# A nanobody against a cyanobacterial nuclear transport factor 2 family protein

The target is a nuclear transport factor 2 family protein from Cyanophyceae.

Target sequence, possibly a single domain: MKSAEVVAITQPESEIERQEERRYQAMLDNDLVTLERLLGEELRYIHSNALIDSKASYIASLKAGAVQYQQIVRENVLTKVYSETAVVTGRILMTAIVRGEVRYIDNVFVNVWAKQKQGWQLIHYQPTPISR

Starting nanobody, numbered sequentially along the chain: EVQLVESGGGTVQPGGSLRLSCEVSGTTYTNYVLGWDRQAPGKQRELVATINSRGKTYYADSVKGRFAISRDKDKNTVYLEMNNLKPEDTAVYYCDVPVISPRTFTFERSWGQGTQVTVSS

Predicted complex (target, then binder):
Amino acid sequence: MKSAEVVAITQPESEIERQEERRYQAMLDNDLVTLERLLGEELRYIHSNALIDSKASYIASLKAGAVQYQQIVRENVLTKVYSETAVVTGRILMTAIVRGEVRYIDNVFVNVWAKQKQGWQLIHYQPTPISR
Amino acid sequence: EVQLVESGGGTVQPGGSLRLSCEVSGTTYTNYVLGWDRQAPGKQRELVATINSRGKTYYADSVKGRFAISRDKDKNTVYLEMNNLKPEDTAVYYCDVPVISPRTFTFERSWGQGTQVTVSS
Repeated sequence: MKSAEVVAITQPESEIERQEERRYQAMLDNDLVTLERLLGEELRYIHSNALIDSKASYIASLKAGAVQYQQIVRENVLTKVYSETAVVTGRILMTAIVRGEVRYIDNVFVNVWAKQKQGWQLIHYQPTPISR
Repeated sequence: EVQLVESGGGTVQPGGSLRLSCEVSGTTYTNYVLGWDRQAPGKQRELVATINSRGKTYYADSVKGRFAISRDKDKNTVYLEMNNLKPEDTAVYYCDVPVISPRTFTFERSWGQGTQVTVSS
């Protein structure tokens, strides 16, 4: 019985998957306190149109109501942990209200999480929009 | 397929109230985002209010404080309570569902045939 191998297989990937779910729920709830905890200070949040938000500018846009997420669904999600870095890929569909208009977002994506003193934090989100 | 049937429209005096209802059918789409659009004569369609699956609401600036959206999950129905109605609120109101279908992993936006609201003296 190799209990150490069980810990290595399940704990890190499961922890990242829990943090991913917490982040999406916080986006839907506009829960800025949780987002402050989950987003790293060095975050680069890249949108489908290649606009780049920092942590501060991303949170400010949510606080101002400029973006309000309505629904988020993912499929084919794969999580890989490399020591203190985690890479999450998958396909994501989102709807959001942006300045009173509904936006339809369909991407394959990569998220990069880094283990910080206070826990895992997201440091990179980058989509590739799926052509219609 | 999602089907949406709006009701509750009518003619009222300025300052009056109406309650719109939207019944949602199609057994695949319970607990999705629901909302209301409107289109006045000669104007573009505008989003009025939404309620997402977590109960978070959105209101257009023109209706904040006067309109309230709510949902009855047991009856698959969304409501729009409209108070202190103004002539500017005259429009056809559409129940609107900007949904992601988890089964097909595709976008869908459905709305019904609309219900007329007329605010006139």

All structures and outcomes here are computational predictions, and none has been tested experimentally.

## CDR3 and the target's strands

The nanobody bearing T106→R and R109→E, both in CDR3, is predicted to bind far worse than its parent, the starting design. In the parent, T106 only grazes the target's L93, and R109 is at the fringe of the target's V102 and Y104. The candidate has no reliably modelled position on the target, so we cannot read new contacts or assign blame to either mutation. Both are dropped.

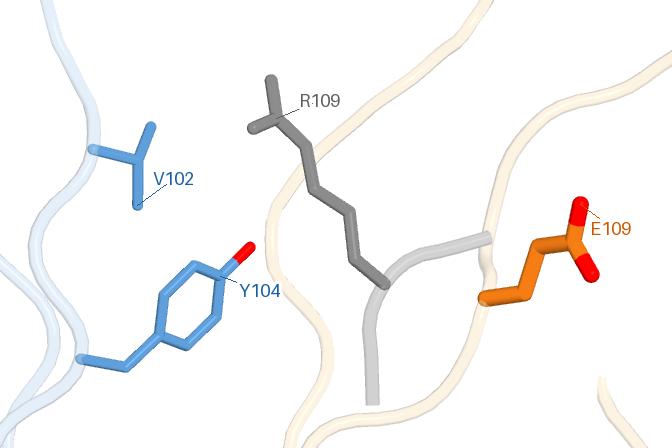
R109→E near the target's V102 and Y104, laid onto the parent's pose, with the old side chain gray, the new one orange and target residues blue. Throughout, dashed lines are the polar contacts of just the one model drawn; the text goes by what most predictions agree on, which may be fewer bonds.

If I100→N and F105→N are applied to CDR3, predicted binding falls steeply. The parent's I100 lies against the target's Q71, V73, L93, M94 and T95, with a backbone hydrogen bond to Q71. Its F105 covers a neighbouring patch, including the target's V73, E75, R91 and L93. Again the binding mode becomes uncertain. Small polar amides are probably poor substitutes for hydrophobic side chains over this valine and leucine, though the pair cannot tell us which loss matters more. The parent stays.

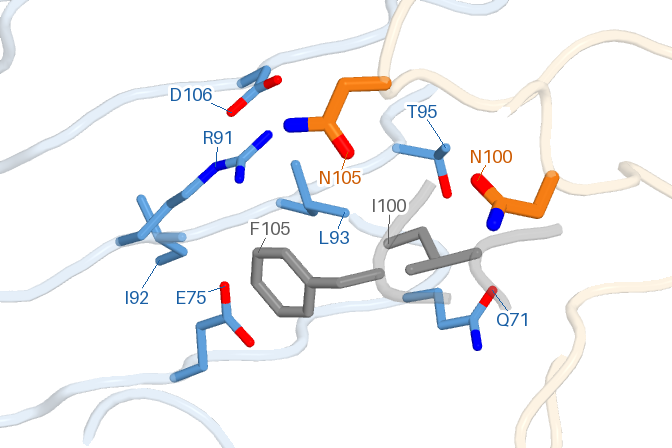
I100→N and F105→N laid onto the parent's pose, with target residues including Q71, E75, R91, L93 and T95.

The next candidate carries R109→E alone and is modelled as a weaker binder than the parent. Where arginine made only glancing contact, glutamate rests against the target's Y104 and hydrogen-bonds to it, so the local contacts do not explain the decline. The charge reversal may be unwelcome on an acidic target. The drop is smaller than when T106→R came with it, suggesting that arginine at 106 added to the damage. R109 is retained.

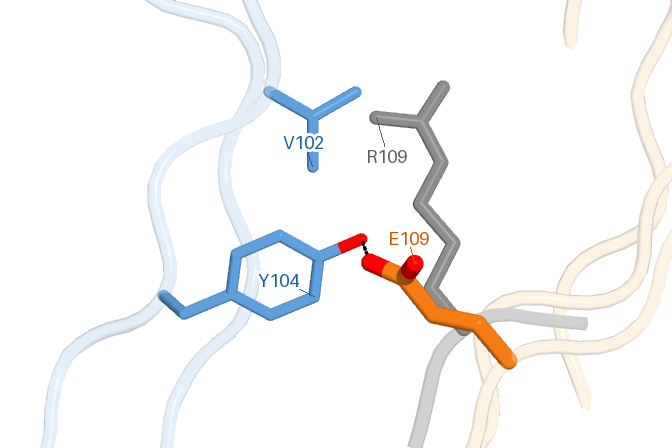
R109→E beside the target's V102 and Y104.

With P98→Q in CDR3, predicted binding improves. Proline only brushed the target's Q71, T95 and Y104, whereas glutamine reaches V102 and packs against it. The rest of the nanobody adjusts too. N52 in CDR2 moves its hydrogen bond from the backbone of the target's L28 to that of Q70, and F105 gains a backbone hydrogen bond to the target's R91, although N52 and R54 give up some packing. Removing proline's constraint on the backbone may let the loop settle differently. This candidate becomes the parent.

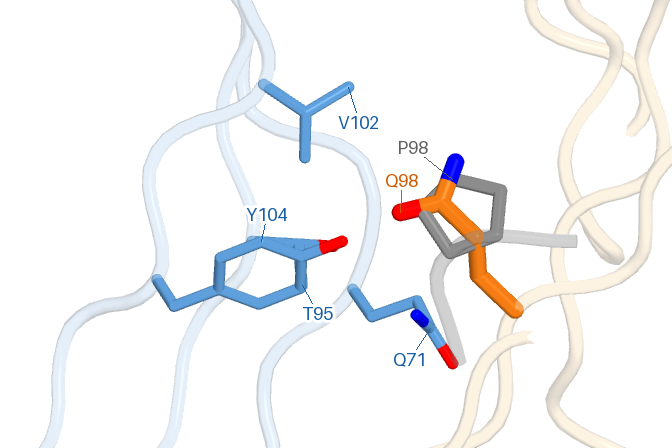
P98→Q among the target's Q71, T95, V102 and Y104.

## Around the target's Q71 and V73

The nanobody bearing Y32→F in CDR1 is expected to hold the target about as well as the parent. Either ring makes only marginal contact with the target's Q71, so the tyrosine hydroxyl seems to contribute little. The backbone hydrogen bond from the binder's I100 to Q71 disappears at no evident cost. The mutation is not kept.

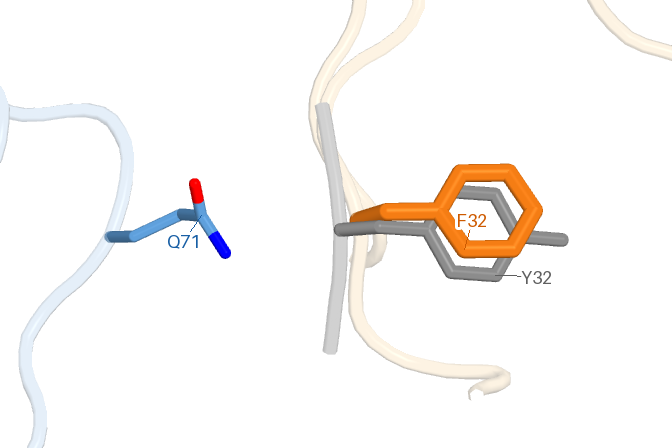
Y32→F next to the target's Q71.

If K56→V in CDR2 and I100→H in CDR3 are made together, computed binding stays flat. Valine, like lysine, merely skirts the target's L28, D29 and Q68. Histidine still packs on the target's V73 but loses isoleucine's contacts with Q71 and L93. Other contacts are traded: the binder's Q98, for instance, leaves the target's V102 and hydrogen-bonds to Q70. The histidine ring may cover enough of the patch, or gains elsewhere may hide a loss. Neither mutation goes forward.

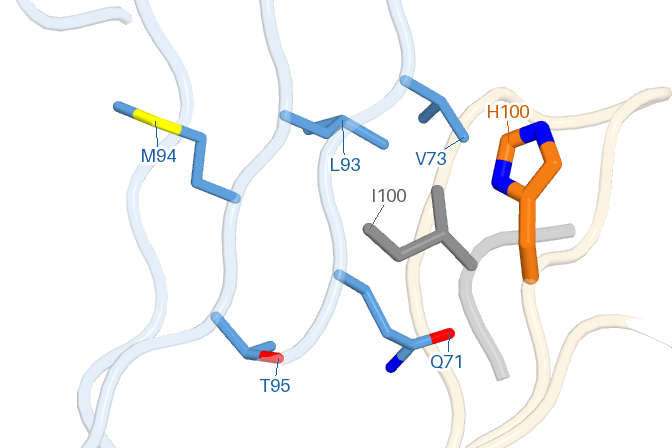
I100→H facing the target's Q71, V73, L93, M94 and T95.

Built from the same parent, the I100→K candidate is predicted to be the weaker binder. Lysine keeps the contact with the target's L93 but gives up V73 and Q71, including the backbone hydrogen bond. The binder's F107 also comes away from the target's I105 and D106, and new hydrogen bonds from Q98 and F105 do not compensate. A flexible, charged side chain probably suits this largely nonpolar spot less well than isoleucine, which stays.

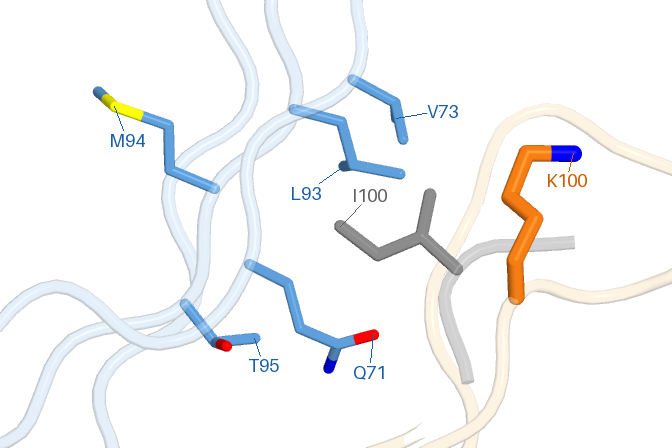
I100→K with the target's Q71, V73, L93, M94 and T95.

For the candidate with Y32→H in CDR1 and Q98→N in CDR3, predicted binding is essentially unchanged. Histidine loses even the faint contact that tyrosine had with the target's Q71. Asparagine, a methylene shorter than glutamine, leaves the target's V102 to pack against Y104 and hydrogen-bond to it, while a few contacts lapse elsewhere. Position 98 apparently has more than one workable arrangement. The parent is unchanged.

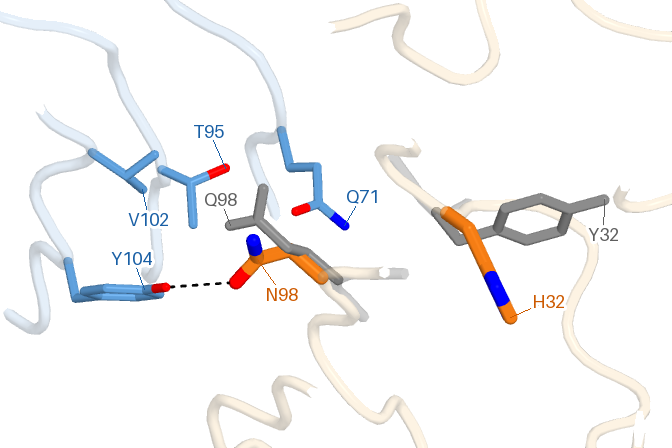
Q98→N and Y32→H, with the target's Q71, T95, V102 and Y104.

## The aromatic side chains of CDR2 and CDR3

The nanobody bearing F107→H in CDR3 matches the parent in predicted binding. Phenylalanine lies across the target's strands, touching L93, M94, T95, Y104, I105 and D106. Histidine keeps most of that footprint, losing T95 and D106 but adding a hydrogen bond to the backbone of M94. A flat ring seems able to fill this site even when it is polar. With no gain, F107 stays.

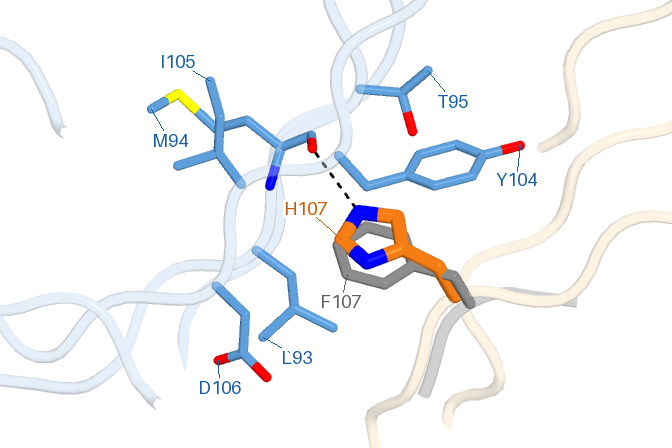
F107→H over the target's L93, M94, T95, Y104, I105 and D106.

If Y58→Q is introduced in CDR2, modelled binding drops sharply. Tyrosine packs on the target's I97. Glutamine touches both I97 and Q68, so its own contacts give little warning. Elsewhere, however, the binder's N52 loses its bond to the backbone of the target's Q70, R54 leaves the target's L28, and Q98 leaves V102. I suspect the broad ring against isoleucine helps seat the nanobody in a way that a slender amide cannot. The mutation is discarded.

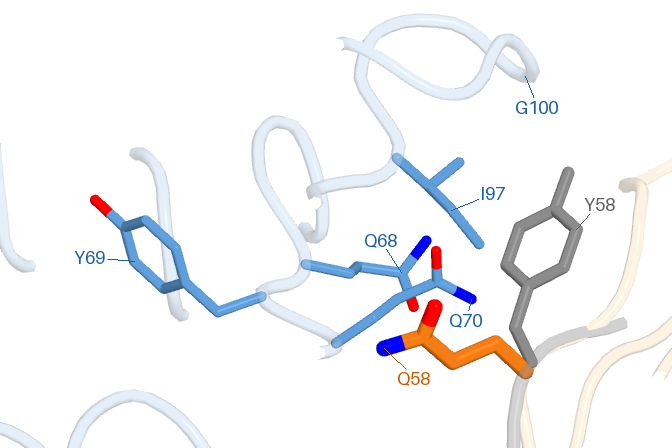
Y58→Q near the target's Q68, Y69, Q70, I97 and G100.

The F107→N candidate is computed to be a much weaker binder than the parent. Asparagine hydrogen-bonds to the target's T95 and still touches Y104, but the packing on L93, M94, I105 and D106 is gone. Histidine and asparagine each offer a hydrogen bond here, yet only histidine preserves the broad coverage. That points to the size and flatness of the ring as what counts, and F107 is again retained.

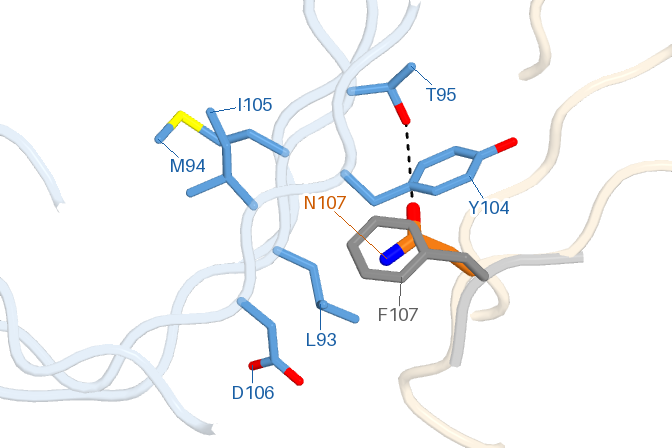
F107→N with the target's L93, M94, T95, Y104, I105 and D106.

With F105→Y and F107→E together in CDR3, predicted binding deteriorates badly. The parent's F105 sits on the target's V73, E75 and L93, next to the patch covered by F107, but the candidate cannot be placed on the target with confidence. Glutamate is the likelier culprit, since it removes the ring at 107 and could bring negative charge near the target's D106. Tyrosine at 105 is not tested separately, so its effect remains open. Neither is kept.

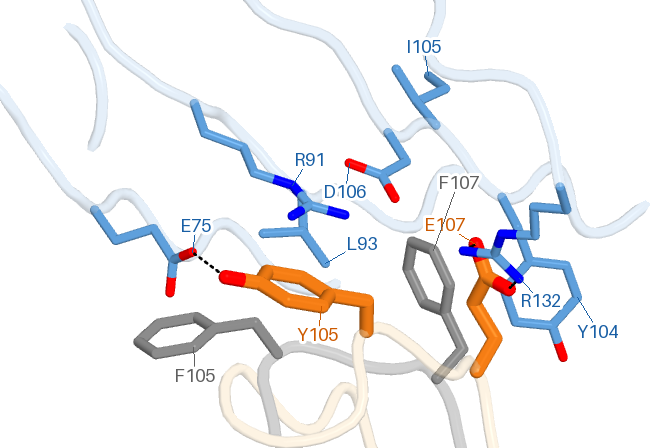
F105→Y and F107→E, with target residues including E75, R91, L93, Y104 and D106.

## Polar positions in CDR2 and CDR3

The nanobody bearing Q98→E is expected to bind less well than the parent. Glutamate leaves the target's V102 to pack against Y104 and hydrogen-bond to it, much as asparagine did in a candidate that held level. The contacts therefore do little to explain the difference. Since glutamate is nearly the same shape as glutamine, its negative charge is the probable liability. Q98 stays.

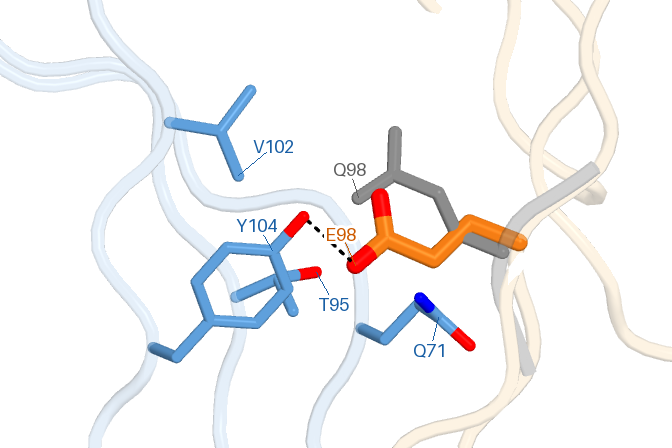
Q98→E among the target's Q71, T95, V102 and Y104.

If K56→R in CDR2 and S101→N in CDR3 are applied, predicted binding goes up. Lysine only hovered near the target's L28, D29, N30 and Q68. Arginine hydrogen-bonds to the backbone of L28 and packs against the others, a good use of its long reach and flat guanidinium group. Neither serine nor asparagine at 101 makes a stable contact with the target. The contacts thus point to R56, but the mutations are not separated, and N101 could act through the loop's shape. Both enter the new parent.

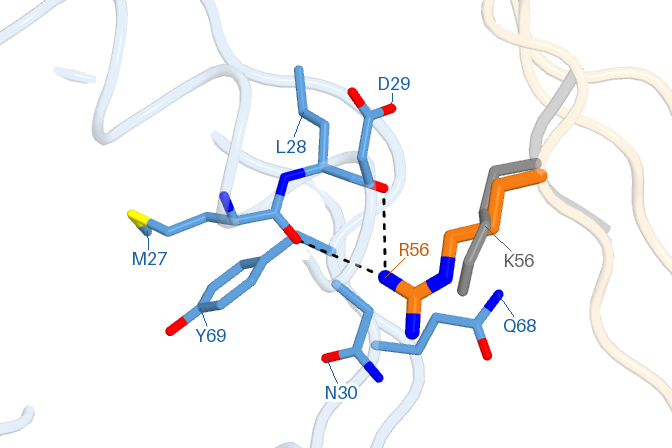
K56→R beside the target's M27, L28, D29, N30, Q68 and Y69.

Built on that parent, the R54→E candidate in CDR2 is modelled as the weaker binder. Arginine packs on the target's Q25 and L28, in a helix, and forms a salt bridge with D29. Glutamate finds a hydrogen bond to Q25 but puts its negative charge close to D29, and the binder's R56 loses its bond to the L28 backbone. Replacing attraction with repulsion is the natural explanation. R54 is retained.

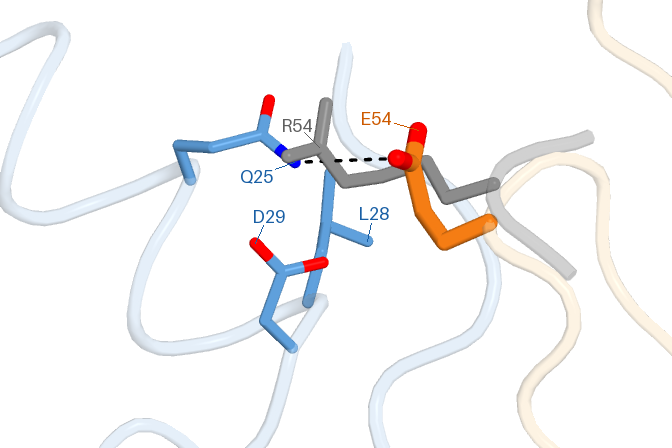
R54→E facing the target's Q25, L28 and D29.

For the Q98→T candidate, predicted binding remains about level. Threonine exchanges glutamine's contact with the target's V102 for packing on Y104 and a backbone hydrogen bond to Q71. The binder's framework residue L47 picks up V102, and N31 in CDR1 bonds to Q71, while I100 loses its own bond there. These trades seem to cancel, consistent with a position that accepts several neutral polar residues. The parent stands.

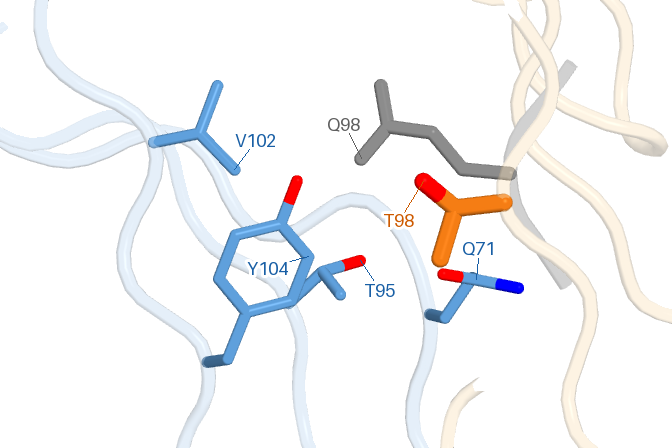
Q98→T with the target's Q71, T95, V102 and Y104.

## The interface as a whole

The best design carries P98→Q, K56→R and S101→N. It has a confidently modelled interface and is predicted to bind far better than the starting nanobody.

Its sequence: EVQLVESGGGTVQPGGSLRLSCEVSGTTYTNYVLGWDRQAPGKQRELVATINSRGRTYYADSVKGRFAISRDKDKNTVYLEMNNLKPEDTAVYYCDVQVINPRTFTFERSWGQGTQVTVSS

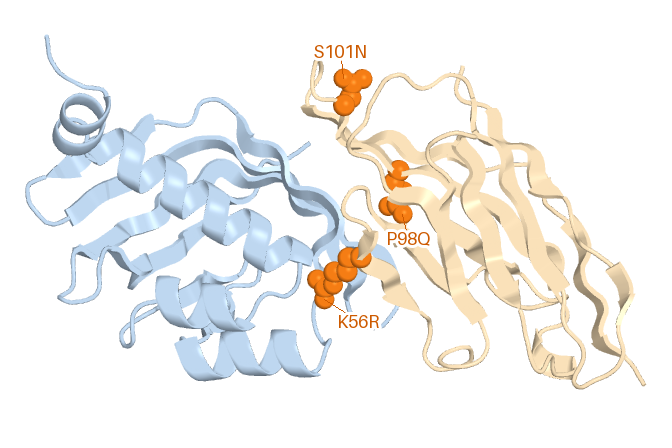
The final complex, with the target pale blue, the binder pale orange and the side chains that differ from the start as orange spheres.

The predictions favor a binder that covers the target's strands with rings and hydrophobic side chains. Position 107 needs a ring, phenylalanine or histidine, over the target's L93, M94 and Y104, and Y58 should stay against the target's I97. I100 and F105 cover the target's V73 and L93, although F105 is never changed alone. Position 98 does best with a neutral polar residue such as glutamine.

Beside the target's helix, the models favor arginine at 54 to pair with the target's D29, and probably arginine at 56 to reach the L28 backbone. Position 32 appears forgiving. The things to avoid are glutamate at 54, 98 or 109, lysine at 100, and amides in place of the rings at 58 and 107. On this target, a new hydrogen bond does not seem to repay lost ring packing or a misplaced charge.